A phenylalanine projecting from a helix was the most distinctive residue of this site on a tail terminator from Streptomycetaceae. Small hydrophobic residues lay along the same helix, and the neighbouring strands were rich in arginine.

Target sequence: MTEPYLMPDSERIVLEALRTVLPGVRCAVYLPTDWQLALRETGGLVIARRVGGTMKDKRYVDEGMFVVQTYAAARADASLLARRARAGLVRLTFEQWGNTDGYLSRFREATGPFMTTDPMTEAQTDSYRFSANYMIATRPR

Starting minibinder, 77 residues: HHHHHEEREEAKAAMNVINKKAVGGGAAALSDADIEEIIEEVEFLESIKDDDDLKDDDEFWRVFSFGKVLIEEYRAQ

Every structure and binding effect here was computed, with nothing measured at the bench. At the start, the binder's third helix lay against target A87, V90 and F94, while acidic residues near its beginning faced target K56, R106 and R139. Each candidate was made from the best design so far, its parent, and compared with it.

## Candidate 1: loop and third helix

D57W/V63L/F66Q/V69W came out far behind in the prediction and could not be placed reliably. Binder D57 and V63 had only grazed the target, whereas F66 and V69 had covered target A87, V90, R91 and F94. A polar glutamine and a bulky tryptophan may both have suited that largely hydrophobic surface poorly.

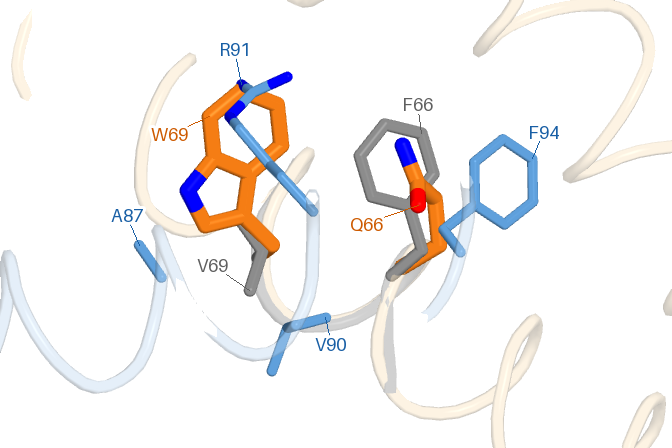
V69W and F66Q overlaid on the parent's pose by target A87, V90, R91 and F94, with old side chains gray, new ones orange and target residues blue. These views use one predicted model apiece and draw its polar contacts as dashes; the text follows the consensus of the predictions, so the two can differ.

## Candidate 2: two tyrosines

D58Y/F66Y was predicted to bind far worse. Binder D58 had formed salt bridges with target R106 and R139, which tyrosine cannot do, and the second mutation added a hydroxyl to a ring that had rested on target V90 and F94. No dependable pose emerged, and either change could have been responsible.

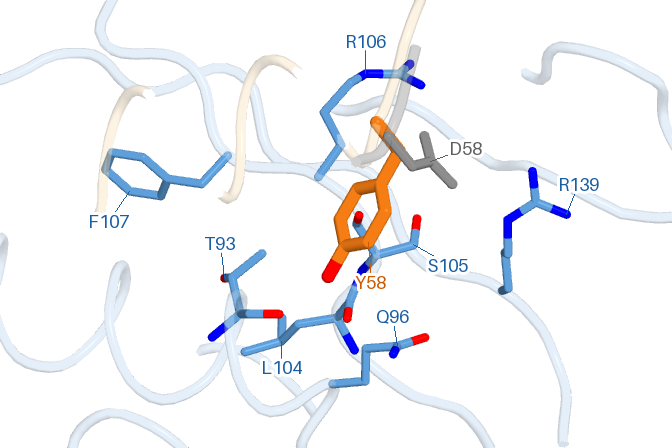
D58Y laid onto the parent's pose near target S105, R106 and R139.

## Candidate 3: proline at 58

D58P alone was far inferior by the score, with its placement uncertain. Proline is often tolerated at the start of a helix, so losing the charge that paired with target R106 and R139 seemed the likelier cause, although a backbone effect remained possible.

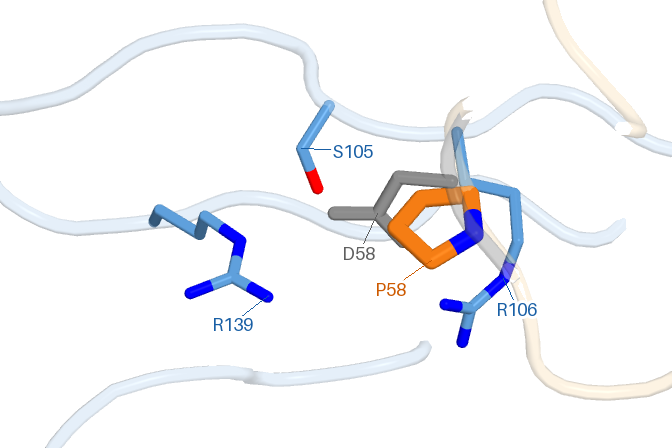
D58P superimposed on the parent's pose beside target S105, R106 and R139.

## Candidate 4: positions 56, 62, 65 and 66

The prediction put D56A/R62Q/S65H/F66H far behind. In the parent, binder D56 had bridged target K56 and R106, while binder R62 and S65 had hydrogen-bonded to the backbone of target S105 and F107. With all these altered along with the F66 ring, and no trustworthy complex to inspect, the loss could not be assigned to one mutation.

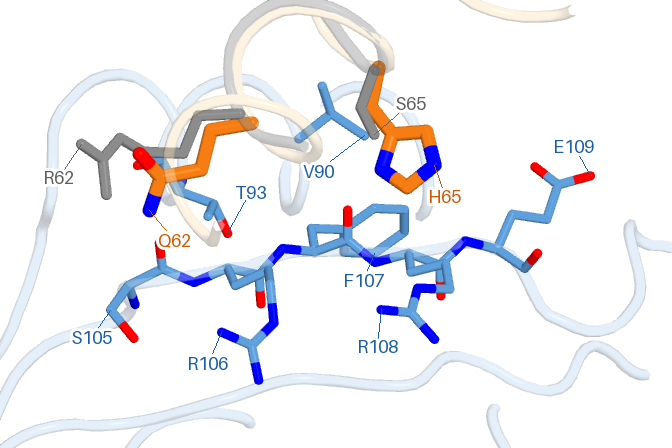
R62Q and S65H on the parent's pose, with target V90, T93, S105 and F107.

## Candidate 5: tyrosine at 62

R62Y was predicted to bind far worse and gave no convincing pose. The binder's arginine had lain along target T93, F94 and Q96 while hydrogen-bonding to the backbone of S105. A rigid aromatic ring probably could not follow that surface and still reach the strand.

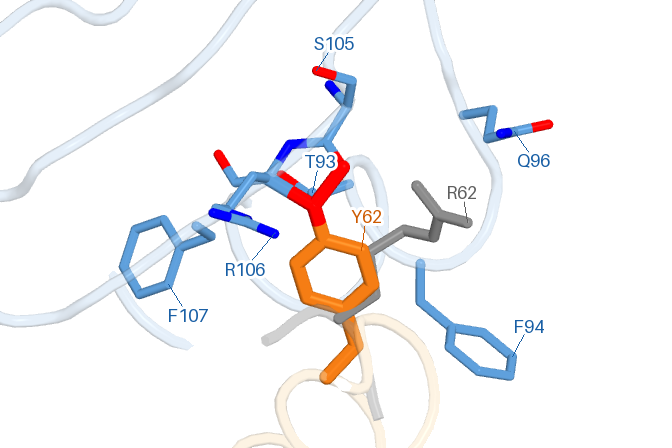
R62Y among target T93, F94, Q96 and S105.

## Candidate 6: charges at 55 and 59

K55E/E59A came out ahead in the prediction and became the parent. Binder K55 had sat close to target K56, positive against positive. The new glutamate only brushed target K56 and R106, suggesting relief of repulsion more than a strong new contact. Binder position 59 had no lasting target contact before or after, but its contribution was not separated out.

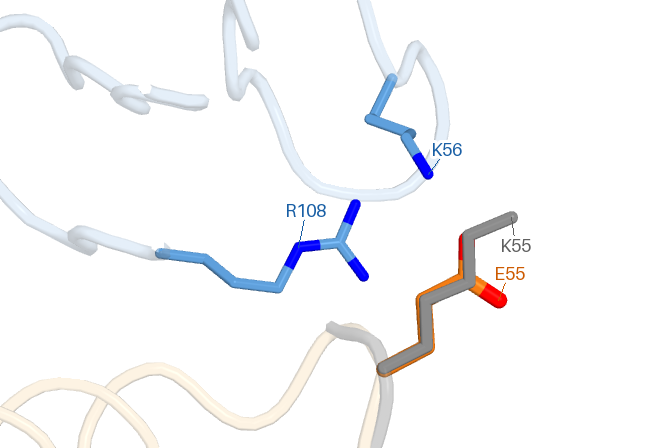
K55E next to target K56 and R108.

## Candidate 7: leucine at 66

F66L was about level by the score and was not kept. Leucine still packed against target V90 and F94, although it lost R91, and binder A22 came off target F94. An aliphatic side chain could apparently do most of the ring's work on this patch.

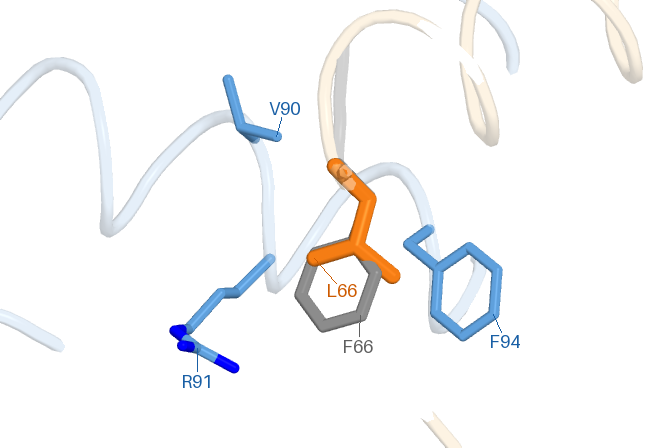
F66L facing target V90, R91 and F94.

## Candidate 8: asparagine at 65

S65N was predicted to bind better and was carried forward. Like serine, asparagine rested on target V90 and hydrogen-bonded to the backbone of target F107, so the contacts alone did not explain the gain. The longer amide may have met the strand with better geometry.

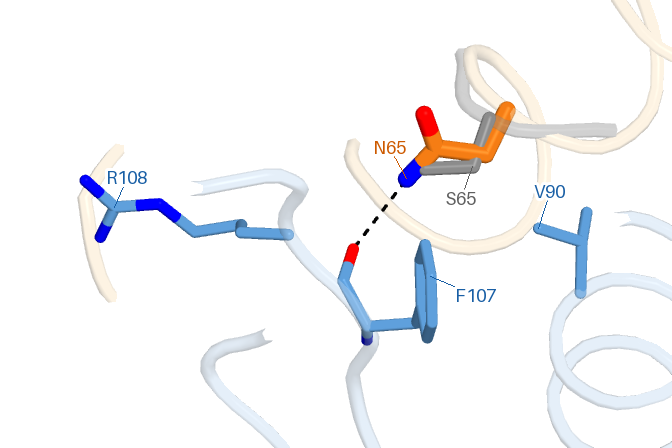
S65N beside target V90, F107 and R108.

## Candidate 9: along the third helix

D58N/F66P/V69E/E73Q fell far behind in the prediction, without a reliable pose. It removed the charges that binder D58 and E73 had offered to target arginines, put proline in the middle of a helix, and introduced an acid where valine had met target A87 and V90. Any of these could have been costly.

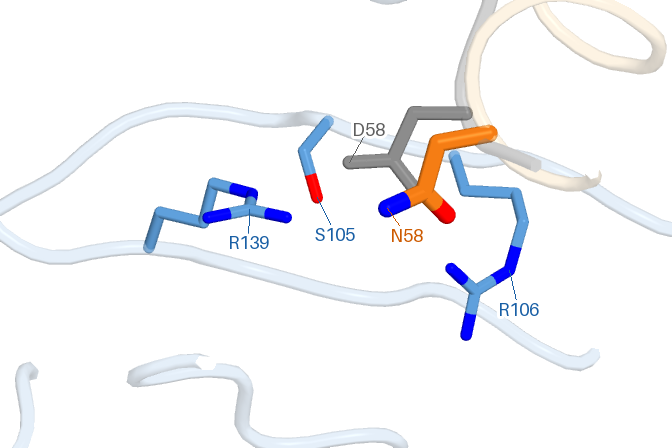
D58N overlaid on the parent's pose near target S105, R106 and R139.

## Candidate 10: aspartate at 66

By the score, F66D was far inferior, and its position on the target was unresolved. Aspartate is short and charged, a poor cover for target V90 and F94. Together with the tolerated leucine, this suggested that binder position 66 needed hydrophobic bulk, despite the nearby positive charge of target R91.

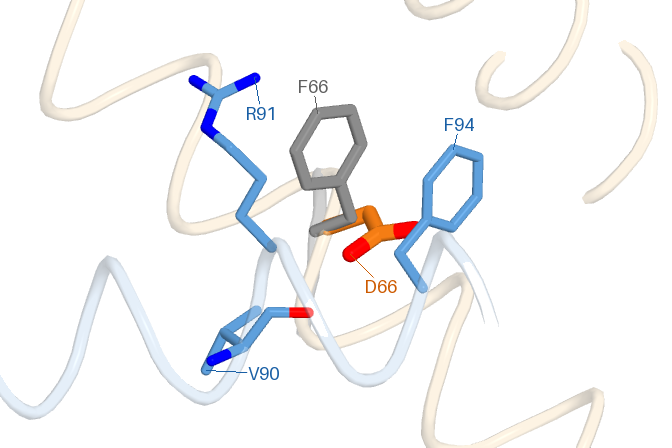
F66D on the parent's pose against target V90, R91 and F94.

## Candidate 11: first and third helices

A22G/D58E/F66W/E72M was predicted to bind far worse, with no secure placement. Glutamate kept the charge of binder D58 but may have been too long for its hydrogen bond to target S105 and its salt bridges. Tryptophan could equally have crowded target F94, and glycine removed a side chain that had touched that ring. Binder E72 had been only marginally engaged.

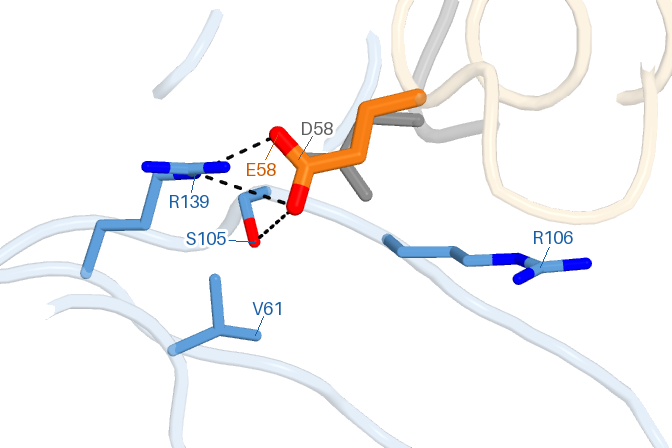
D58E with target V61, S105, R106 and R139.

## Candidate 12: positions 46, 55, 61 and 69

E46S/E55D/W61Y/V69F came out far behind in the prediction. In the parent, binder E55 had made a backbone hydrogen bond to target R108, binder W61 had lain on target R106 and R108, and E46 had stayed clear of the interface. Phenylalanine may have been too large for valine's place on target A87 and V90, though no reliable pose was available to check.

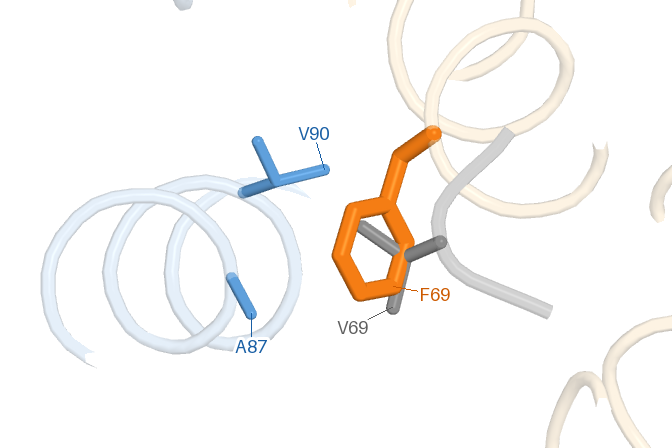
V69F opposite target A87 and V90.

## Candidate 13: positions 58 and 61

D58Y/W61N proved far inferior by the score and left the docking uncertain. The parent had engaged the target's arginines in two ways, through salt bridges from D58 and through the broad ring of W61, a good surface for arginine to lie against. This candidate gave up both chemistries, which probably accounted for the loss.

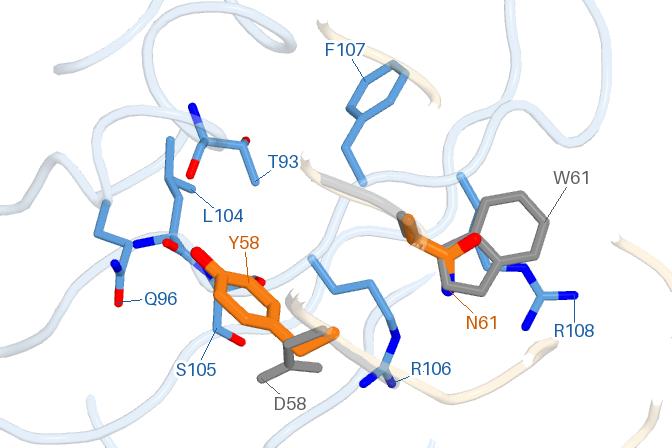
D58Y and W61N laid onto the parent's pose by target S105, R106 and R108.

## Candidate 14: positions 41, 55, 61 and 69

Predicted binding was far worse for E41L/E55D/W61Y/V69L, and no credible pose was found. Binder E41 had made no regular target contact, and two of the mutations were shared with candidate 12. Even leucine might have fitted target A87 and V90 less well than valine, but it was not tested alone.

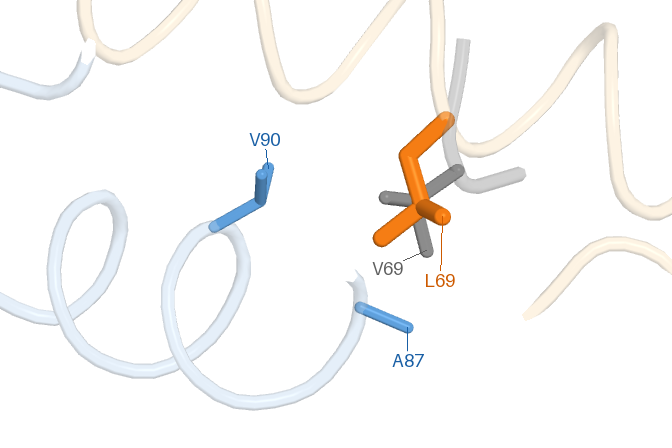
V69L near target A87 and V90.

## Candidate 15: loops and third helix

G25L/E55K/F66R/E72M landed far behind in the prediction, with no settled pose. It restored a lysine near target K56 and placed arginine on the hydrophobic patch beside target R91, so repulsion was plausible at both spots. Replacing binder G25 might also have disturbed its backbone hydrogen bond to R91.

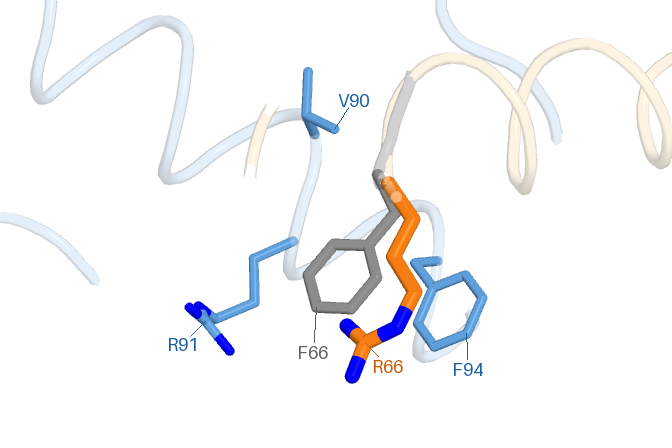
F66R superimposed on the parent's pose with target V90, R91 and F94.

## Candidate 16: positions 19, 55, 61 and 76

N19L/E55D/W61Y/A76S was predicted to bind worse. Binder Y61 still lay on target R106 and R108, with a smaller ring, and the backbone hydrogen bond from position 55 moved from target R108 to R106. Binder L19, K20 and V23 packed against target F94 in place of A22, G25 lost its bond to target R91, and position 76 remained free.

The extra packing brought no net gain. Still, this loss was milder than in candidates 12 and 14, which also carried E55D/W61Y, hinting that their larger residues at 69 had added to the damage.

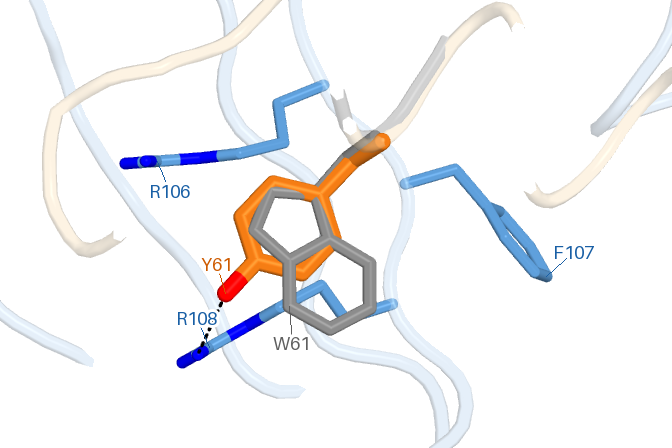
W61Y alongside target R106, F107 and R108.

## Candidate 17: first and second helices

E6P/E41K left predicted binding essentially unchanged, and the parent was retained. Neither binder position held a steady contact with the target before or after, which was consistent with the result.

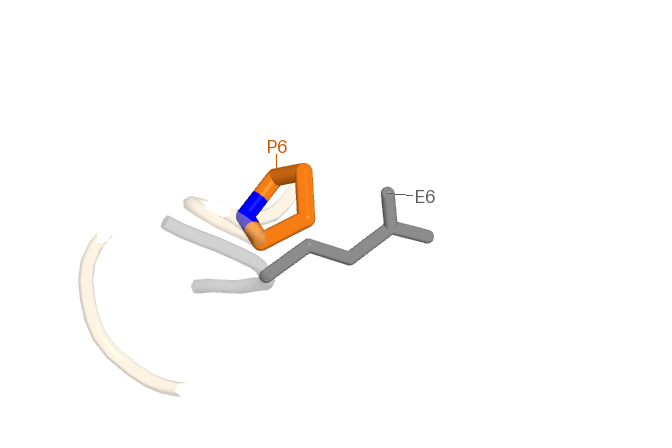
E6P, with no target residue near enough to draw.

## Candidate 18: two conservative substitutions

E55D/V69I was inferior by the score. Binder D55 made a backbone hydrogen bond to target R106 and gained a salt bridge with R108, while I69 kept valine's partners, target A87 and V90. The contacts offered no clear explanation. The shorter acid may have shifted the loop, or the extra carbon at 69 may have crowded the helices.

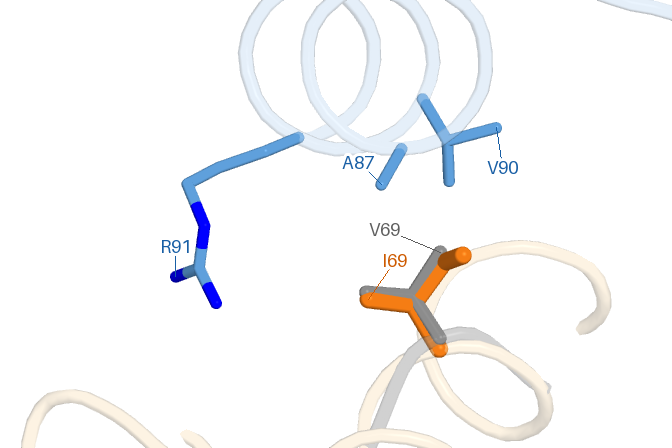
V69I against target A87, V90 and R91.

## Candidate 19: second and third helices

E40K/E41K/L45F/F64Y came out ahead in the prediction and was kept. None of these residues made steady target contact in either design. Elsewhere, binder N19, K20 and V23 replaced A22 on target F94, binder G25 lost its bond to target R91, and binder D56 no longer sat near the like charge of target E63.

The mutations may have adjusted how the binder's helices packed together, but none could be credited individually. Similar contacts around F94 had appeared in candidate 16, so they were no guarantee of improvement.

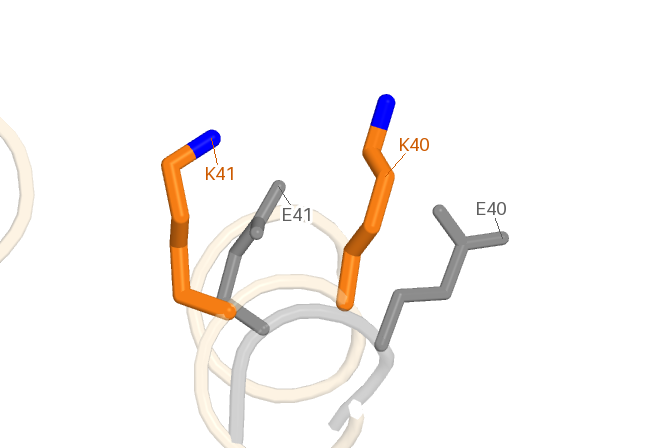
E40K and E41K, with no target residue within drawing range.

## The final design

Candidate 19 was the best overall, carrying E40K/E41K/L45F/K55E/E59A/F64Y/S65N. It was predicted to bind far better than the starting design, and its interface was modelled with confidence.

Final sequence: HHHHHEEREEAKAAMNVINKKAVGGGAAALSDADIEEIIKKVEFFESIKDDDDLEDDDAFWRVYNFGKVLIEEYRAQ

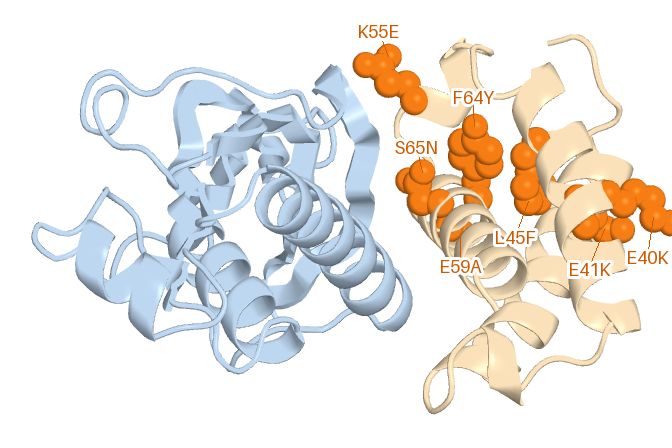
The whole final complex, with the target pale blue, the binder pale orange and side chains that differ from the start as orange spheres.

On the target's helix, the predictions favored fitted hydrophobic packing. Binder position 66 took phenylalanine or leucine against target V90 and F94, and compact V69 suited target A87 and V90. Every candidate with a larger residue at 69 lost ground, though always alongside other mutations. In the final model, binder N16, N19, K20, V23 and V63 also surrounded target F94.

Along the target's strands, they favored binder R62 and N65 for hydrogen bonds to the backbone of target S105 and F107, with the broad ring of W61 against target R106 and R108. The basic patch called for acids: binder E55 paired with target K56, D56 with K56 and R106, and D58 with R106 and R139. The choices to avoid, by these predictions, were a positive charge at binder position 55, loss of the aspartate at 58, tyrosine at 62, and a charged or polar side chain at 66.